# Designing a minibinder for a rubrerythrin diiron-binding domain

The target is a bacterial rubrerythrin diiron-binding domain-containing protein.

Target sequence: MKEDEPGILELLIRHELAIKQLYERYGVAFTEHKDFWQRLAEDEQRHADVLGTLRPEPSINRTLLQESQIKPQAIKLSIGYVESQAERAQKGNINLLQALSIAKDLESALLEKQFSKLSNVASKEMRAILMDLAIETERHRNAVVEMLNAQKQ

Starting binder: MSRKRSEDDEDEFEFLIELFRMFLGGLSPEVKEEAEELLEELEKKIKRNGDGEEAEELFEEFIEEVEEVFEEYGEPFPEEFKAALEIFFN

Backbone model:
Amino acid sequence: MKEDEPGILELLIRHELAIKQLYERYGVAFTEHKDFWQRLAEDEQRHADVLGTLRPEPSINRTLLQESQIKPQAIKLSIGYVESQAERAQKGNINLLQALSIAKDLESALLEKQFSKLSNVASKEMRAILMDLAIETERHRNAVVEMLNAQKQ
Amino acid sequence: MSRKRSEDDEDEFEFLIELFRMFLGGLSPEVKEEAEELLEELEKKIKRNGDGEEAEELFEEFIEEVEEVFEEYGEPFPEEFKAALEIFFN
């Protein structure tokens, strides 16, 4: 009997949705920048949806586990961290510079950098989706850095 | 006896370093600055000397150094650093 631990793909999807929630909380907390945070949140939802299109791929979880350094427990740890930061934002215990710093580091593409290591073992469709996520994460990081630099008084 | 090699080890250690970097984002600016310097030093040490058991010692040494930074500033040490270490070396 397996008490199913979610596979890596489901954990990656949950990670995107956790980040979406964080950015929604930042949009509520920092209303002068609500559109910035809401746009990022919408992109994270789309990333989760696109990852979801990979669910029918046979071996997706085996491929991610065997061909990358992604450990399921590390994804769970990251999700817990993101959720704790969302609670911090909800309680008002964070300022805009700190929120931008957290977002910058979340958009460092920790997980997405592993996707390029899936060389010839992943399908063309899987590789294209994962590469597009990596490109979008870099774009997000650049947008966050630009906002952070604009906020330095 | 097992001889292991290690482009996979280097990749694994790089992932752990980046996981540590992610946790720095929520720290106060002074603690973050000092922890980033220590992390950069760790990264250099891993690239020069980072095999197997030597790498674990370097990561443990980093954790001890960062704990001292948190003590200096009176901030509680985040559980995430030690949890990540256990994931990669247990």
């Amino acid at each position: 009997m397996k008490e199913d631990e979610p596979g890596i793909l489901e954990l990656l999807i949950r990670h995107e949705l956790a980040i979406k929630q964080l950015y929604e909380r930042y949009g509520v907390a920092f209303t002068e920048h609500k559109d910035f945070w809401q746009r990022l949140a919408e992109d994270e939802q789309r990333h989760a949806d696109v990852l979801g299109t990979l669910r029918p791929e046979p071996s997706i979880n085996r491929t991610l586990l065997q061909e990358s350094q992604i450990k399921p427990q590390a994804i769970k740890l990251s999700i817990g961290y993101v959720e704790s930061q969302a609670e911090r934002a909800q309680k008002g215990n964070i300022n805009l510079l700190q929120a931008l710093s957290i977002a910058k580091d979340l958009e460092s593409a920790l997980l997405e950098k592993q996707f390029s290591k899936l060389s010839n073992v992943a399908s063309k469709e899987m590789r294209a989706i994962l590469m597009d996520l990596a490109i979008e994460t870099e774009r997000h990081r650049n947008a966050v850095v630009e906002m952070l630099n604009a906020q330095k008084q | 006896m097992s001889r292991k090699r290690s482009e996979d080890d280097e990749d694994e250690f790089e992932f752990l370093i980046e996981l540590f970097r992610m946790f720095l984002g929520g720290l106060s600016p002074e603690v973050k600055e000092e922890a980033e310097e220590l992390l950069e030093e760790l990264e250099k040490k891993i690239k020069r000397n980072g095999d197997g058991e030597e790498a674990e010692e370097l990561f443990e040494e980093f954790i001890e150094e960062v704990e001292e930074v948190f003590e200096e500033y009176g901030e509680p040490f985040p559980e995430e650093f030690k949890a990540a270490l256990e994931i990669f070396f247990n």

All structures here are computer models, and the binding outcomes are predicted from them, not measured.

## 1. Positions 23, 25 and 84

The binder's F23 rests against the target's L77 and Y81, G25 makes backbone hydrogen bonds to target S101 and D105, and A84 grazes target L77. Is binding impaired by F to I at position 23, G to L at 25 and A to P at 84?

Yes, severely, according to the prediction. No reliable complex emerges. Proline may disrupt the fourth helix, or leucine may crowd the space glycine leaves, but these effects can't be separated.

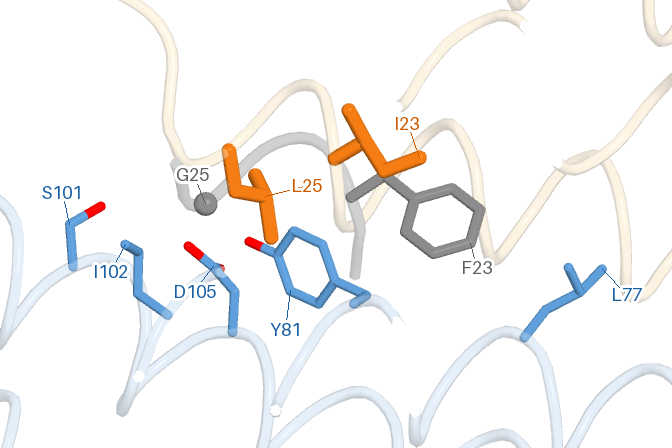
G to L at 25 and F to I at 23 near target L77, Y81, S101 and D105, with old side chains gray, new ones orange and target residues blue. Each close-up shows one of several predicted models, with close polar atoms joined by dashes; a bond that most other predictions lack is treated as absent in the text.

## 2. Positions 11, 19 and 24

Binder D11 contacts target Q69 and forms a salt bridge with K117, L19 leans on target L110, and L24 brushes target D105. Could D to T at position 11, L to F at 19 and L to H at 24 weaken the interaction?

Yes, it likely weakens greatly, and the model finds no convincing placement. Threonine can't form the salt bridge and phenylalanine needs more room, though neither is a proven cause.

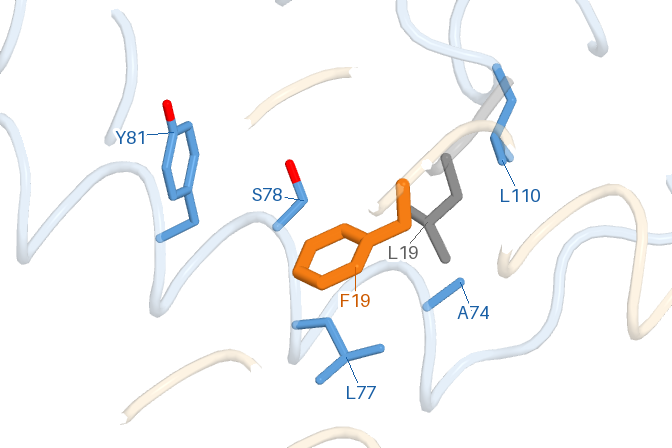
L to F at 19, with target A74, L77, S78 and L110.

## 3. Positions 12, 21 and 22

Binder E12 pairs with target K71, R21 just reaches target D105, and M22 sits against target S78 and L106. Should we worry about E to G at position 12, R to N at 21 and M to I at 22?

Yes, binding is predicted to worsen sharply, with no trustworthy docking. Glycine and asparagine both favor helices less than the residues they replace, so the first helix may suffer.

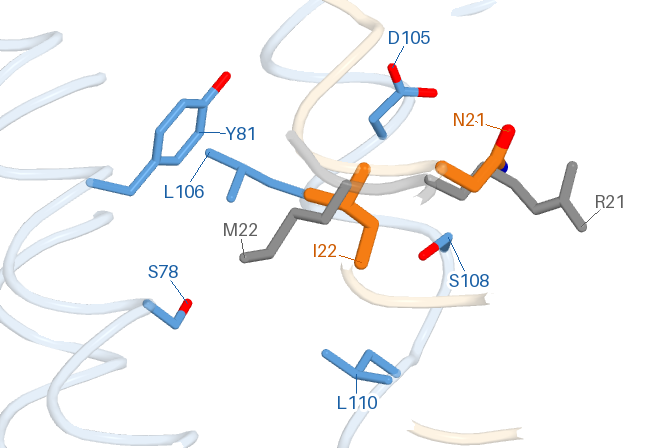
M to I at 22 and R to N at 21, overlaid on the earlier pose near target S78, D105 and L106.

## 4. Positions 11, 32 and 80

Binder D11 pairs with target K117, K32 hydrogen-bonds to target S101 and forms a salt bridge with D105, and E80 lies against target L77. Does binding get worse or better with D to Q at position 11, K to L at 32 and E to N at 80?

Much worse, most likely. The model can't settle on a complex. One suspect is leucine at 32, which can make neither of lysine's polar contacts.

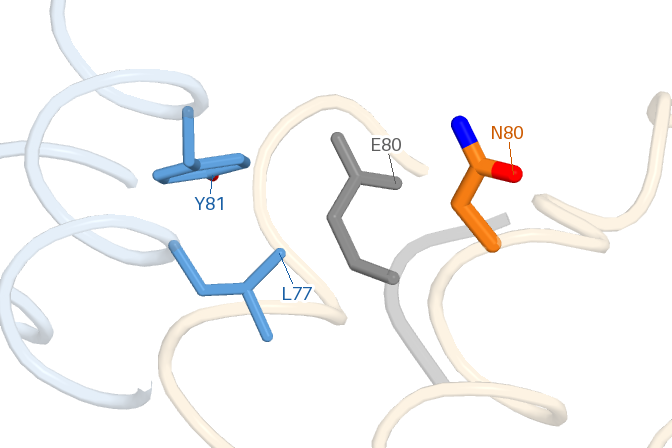
E to N at 80, overlaid on the earlier pose beside target L77 and Y81.

## 5. Positions 8, 32 and 88

Binder D8 skims target Q69, K32 engages target S101 and D105, and F88 lies along target K71. Is binding impaired by D to L at position 8, K to H at 32 and F to E at 88?

Yes, the predicted loss is large, and the binder's placement is uncertain. Histidine is shorter than lysine and usually neutral, while glutamate gives up a broad aromatic surface. Either could matter.

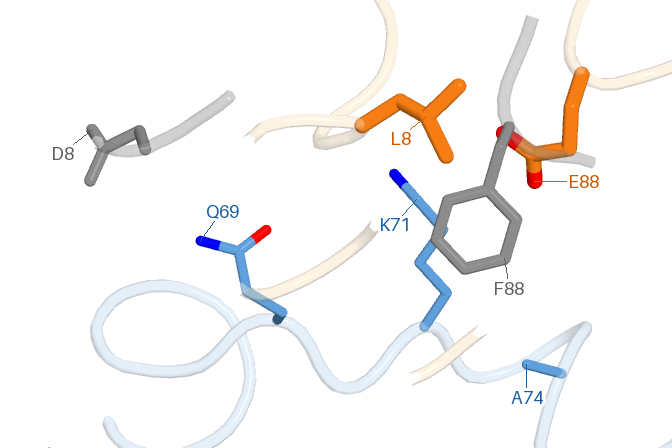
F to E at 88 and D to L at 8, overlaid on the earlier pose with target Q69, K71 and A74.

## 6. Positions 12 and 15

Binder E12 pairs with target K71, while F15 nestles among target Q69, I70, A74, L110, L111 and Q114. Could E to Q at position 12 and F to Q at 15 weaken the interaction?

Unlikely; it should strengthen, and this becomes the working design. Both glutamines hydrogen-bond to the backbone of target Q69. Binder E14 gains a salt bridge with target K113 and F88 reaches A74, while L19 leaves L110. Loops often expose backbone groups, so amides may suit this spot well enough to offset the lost packing.

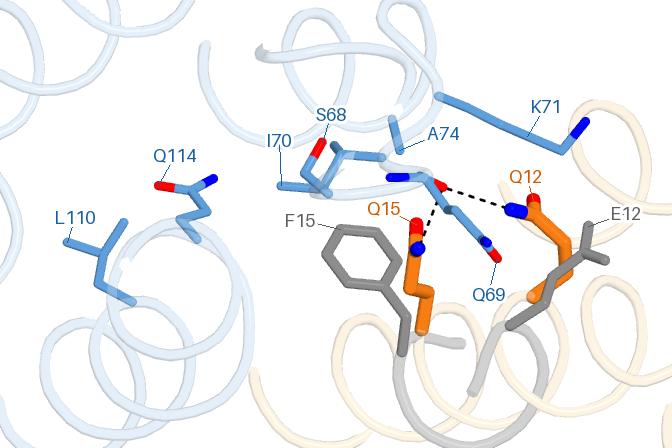
F to Q at 15 and E to Q at 12, around target Q69, I70, K71 and A74.

## 7. Positions 25 and 87

Binder G25 bonds through its backbone to target S101, and I87 rests on target K71, Q73 and L77. Might G to Q at position 25 and I to N at 87 wreck binding?

Yes, it is predicted to fall far below the working design, with no credible complex. Glutamine may be too bulky here, as leucine may be, and asparagine removes hydrophobic cover from target L77.

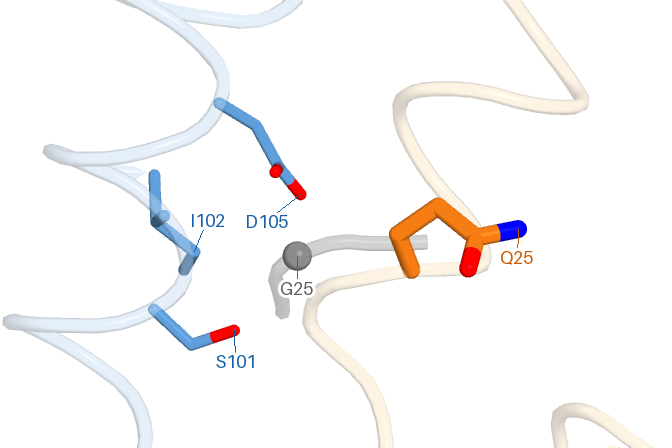
G to Q at 25, facing target S101, I102 and D105.

## 8. Positions 18, 25 and 53

Binder E18 only grazes target K113, G25 hydrogen-bonds to target S101, and E53 has no lasting target contact. Does binding get worse or better with E to D at position 18, G to S at 25 and E to K at 53?

Better, most likely, and all three join the working design. D18 forms a salt bridge with K113. S25 keeps the backbone bond and fits against target S101, I102 and D105, suggesting room for a small side chain. K53 still makes no steady contact, and binder K32 loses its salt bridge with D105. The credit can't be divided.

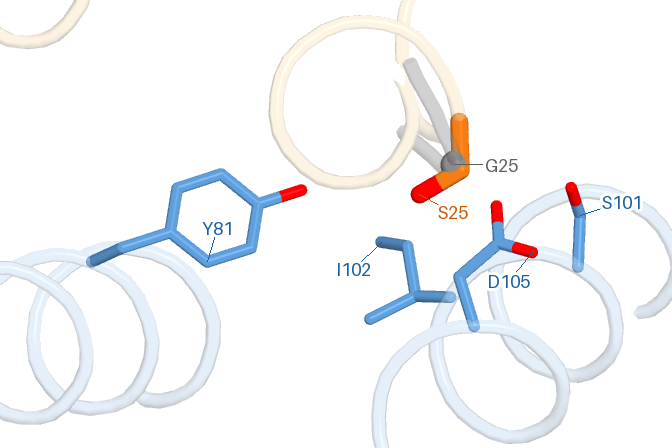
G to S at 25, with target Y81, S101, I102 and D105.

## 9. Position 11

Binder D11 forms a salt bridge with target K117. Is binding impaired by D to N at position 11?

Not at all; it's predicted to improve, and N11 enters the working design. It hydrogen-bonds to target Q114. Binder M22 gains contact with target A109 and E36 approaches the like-charged D105, while E14 loses its salt bridge and S25 its packing against S101. Asparagine may offer the right reach for Q114. Threonine and glutamine fare poorly here, but only alongside other replacements.

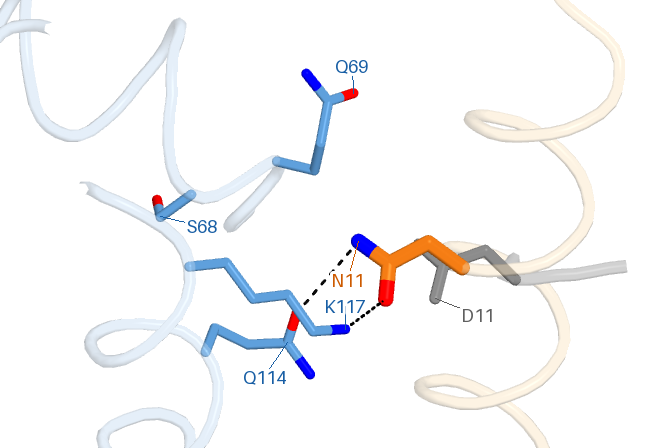
D to N at 11, among target Q69, Q114 and K117.

## 10. Positions 22, 80 and 87

Binder M22 touches target S78, Y81, L106 and A109, with a backbone bond to Y81. E80 meets target L77, and I87 meets K71, Q73 and L77. Could M to Y at position 22, E to I at 80 and I to L at 87 weaken the interaction?

Yes, it likely weakens drastically, leaving no dependable model of the complex. Tyrosine's rigid ring may not fit methionine's site, though the other replacements could contribute.

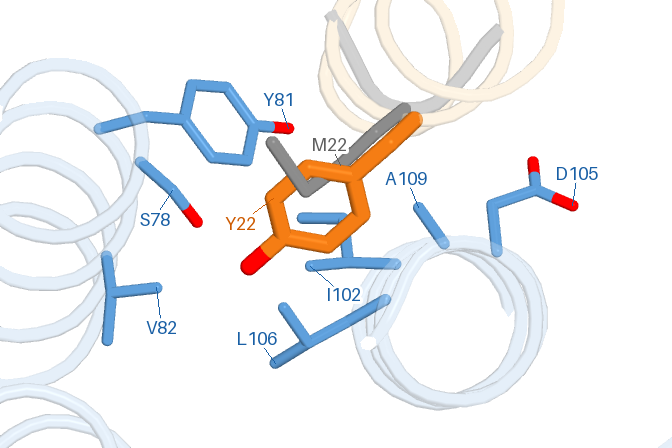
M to Y at 22, overlaid on the earlier pose among target S78, Y81, L106 and A109.

## 11. Positions 22, 28 and 88

Binder M22 occupies the site by target Y81 and L106, S28 has no consistent contact, and F88 lies on target K71 and A74. Should we worry about M to V at position 22, S to E at 28 and F to Y at 88?

No, they should enhance predicted binding, and the working design takes all three. V22 keeps the backbone bond and sits against target Y81, D105 and L106. Y88 preserves the ring's contacts, and E28 brushes target Q98. Binder E14 regains its salt bridge with K113, while S25 loses a hydrogen bond to Y81. Compact valine may let the helix seat better, but it isn't tested alone.

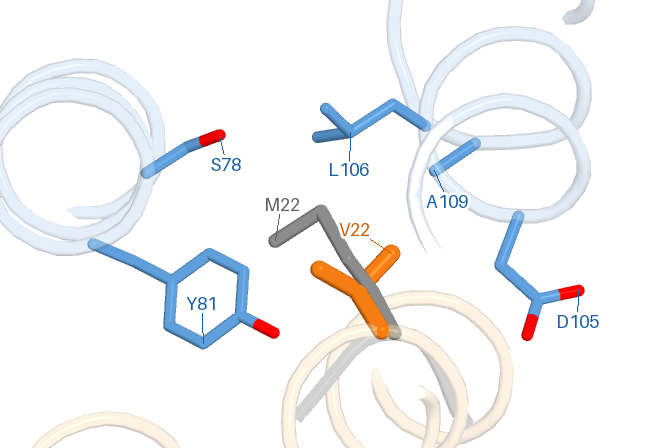
M to V at 22, beside target Y81, D105 and L106.

## 12. Positions 23, 24 and 27

Binder F23 contacts target L77 and Y81, L24 has no steady target partner, and L27 skims target Q98. Does binding get worse or better with F to L at position 23, L to T at 24 and L to F at 27?

Worse, most likely, so the working design stands. All three positions keep their contact pattern. Binder S25 and G26 gain bonds to target Y81, K32 trades its S101 bond for a D105 salt bridge, and A83 leaves L77. Leucine may cover L77 and Y81 less fully than a ring, but the contacts give no clear explanation.

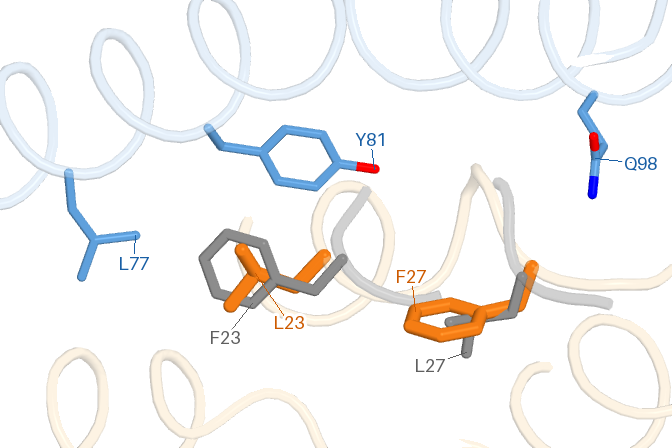
F to L at 23 and L to F at 27, with target L77, Y81 and Q98.

## 13. Positions 14, 19 and 22

Binder E14 pairs with target K113, L19 lightly touches target A74, L77 and S78, and V22 meets target Y81, D105 and L106. Is binding impaired by E to K at position 14, L to I at 19 and V to I at 22?

Yes, the model predicts a loss, and none is kept. K14 merely grazes target L110, I19 grazes A74, and I22 matches valine's contacts. Binder D18 loses contact with A109, and I87 with A74 and L77. Reversing a charge that pairs with K113 is a plausible cause.

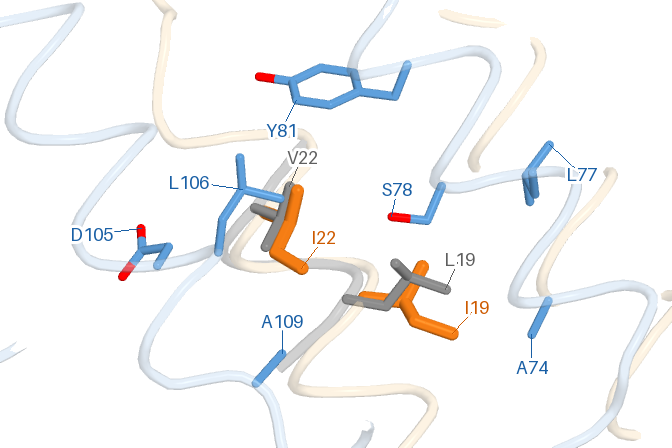
V to I at 22 and L to I at 19, near target A74, Y81, D105 and L106.

## 14. Position 87

Binder I87 rests against target K71, Q73, A74 and L77. Could I to R at position 87 weaken the interaction?

Yes, it likely weakens it, so isoleucine stays. R87 makes a backbone hydrogen bond with Q73 and retains L77, but no longer lies against K71 or A74. Binder F23 and E80 leave L77 and Q12 loses its Q69 bond, although Q15 and D18 gain contacts. The long, charged side chain seems to shift the binder away from a better fit.

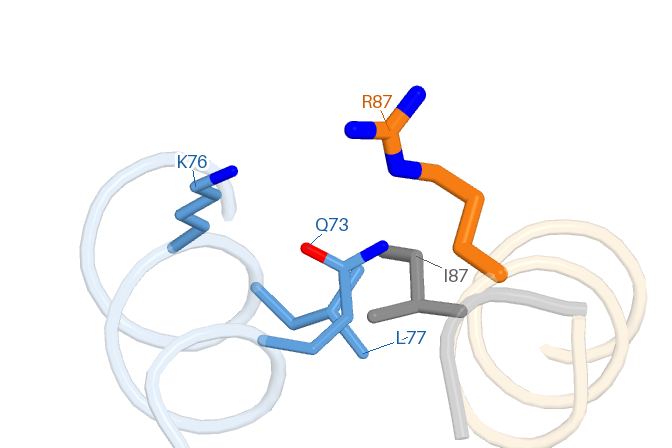
I to R at 87 near target Q73, K76 and L77, with the old binder overlaid on the new pose.

## 15. Positions 8, 16 and 80

Binder D8 touches and hydrogen-bonds to target Q69, L16 has no regular target contact, and E80 leans on target L77. Might D to V at position 8, L to M at 16 and E to N at 80 wreck binding?

No, they seem to leave predicted binding about the same, and the working design is unchanged. V8 still touches Q69 without the bond, M16 stays uninvolved, and N80 brushes L77 and Y81. Binder S25 gains a bond to Y81. These positions appear tolerant, which suggests N80 is not the main problem in design 4.

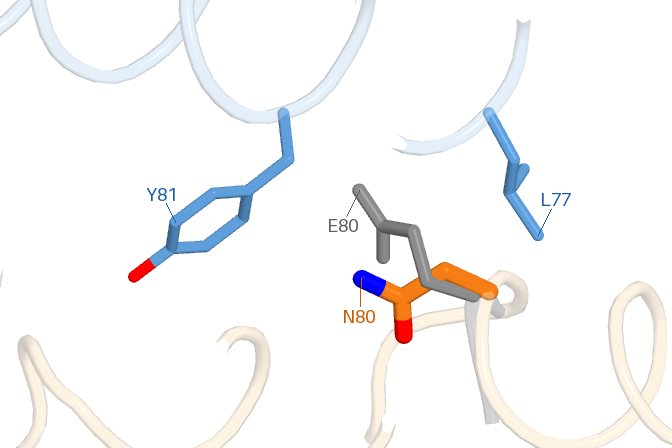
E to N at 80, next to target L77 and Y81.

## 16. Position 84

Binder A84 makes only glancing contact with target L77. Does binding get worse or better with A to V at position 84?

Worse, most likely, so alanine stays. V84 presses against L77, and binder S25 and G26 gain bonds to target Y81. However, E80 loses L77, I87 loses A74 and Q12 loses its Q69 bond. The added bulk probably displaces neighboring contacts.

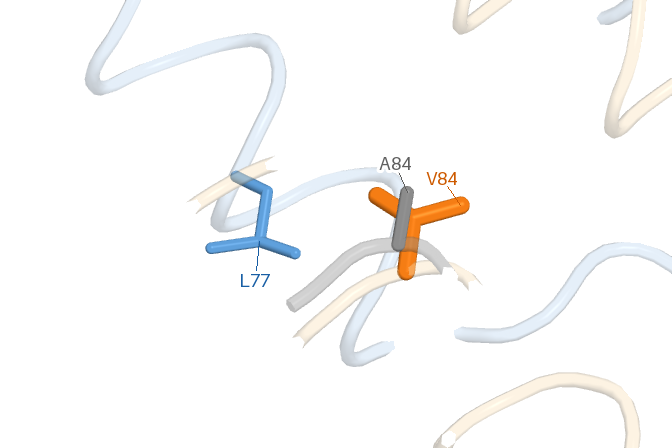
A to V at 84, against target L77.

## What this target wants

The best is design 11, which carries the replacements from designs 6, 8 and 9 as well as its own. Its interface is modeled with confidence, and its predicted binding is far better than the starting binder's.

Final binder: MSRKRSEDDENQFEQLIDLFRVFLSGLEPEVKEEAEELLEELEKKIKRNGDGKEAEELFEEFIEEVEEVFEEYGEPFPEEFKAALEIYFN

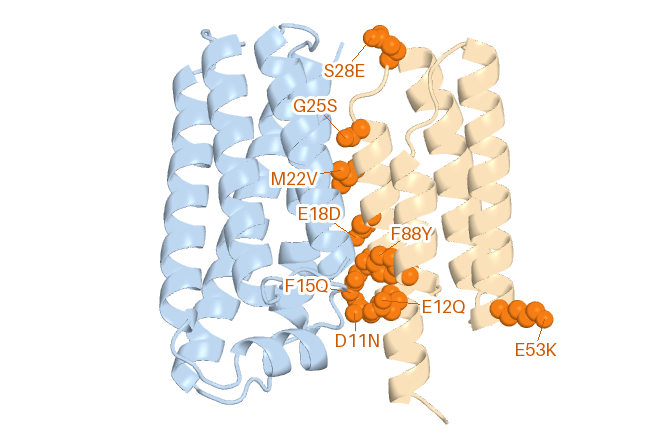
The final complex, with the target pale blue, the binder pale orange and side chains that differ from the start as orange spheres.

The predictions favor hydrophobic coverage of the target's L77, Y81 and L106, with compact valine at binder position 22, phenylalanine at 23 and isoleucine at 87. An aromatic ring at 88 lies over target K71 and A74. Small residues suit position 84, beside L77, and position 25, which faces target S101, I102 and D105.

Around this patch, the models favor amides at binder positions 11, 12 and 15, with Q12 bonding to the target's Q69 loop. Acids at 14 and 18 pair with target K113, and lysine at 32 reaches target S101.

They argue against large side chains at 25, a ring at 22, a positive charge at 14 or 87, and extra bulk at 84. Only the preferences for N11, A84 and I87 come from single replacements, so the rest are more tentative.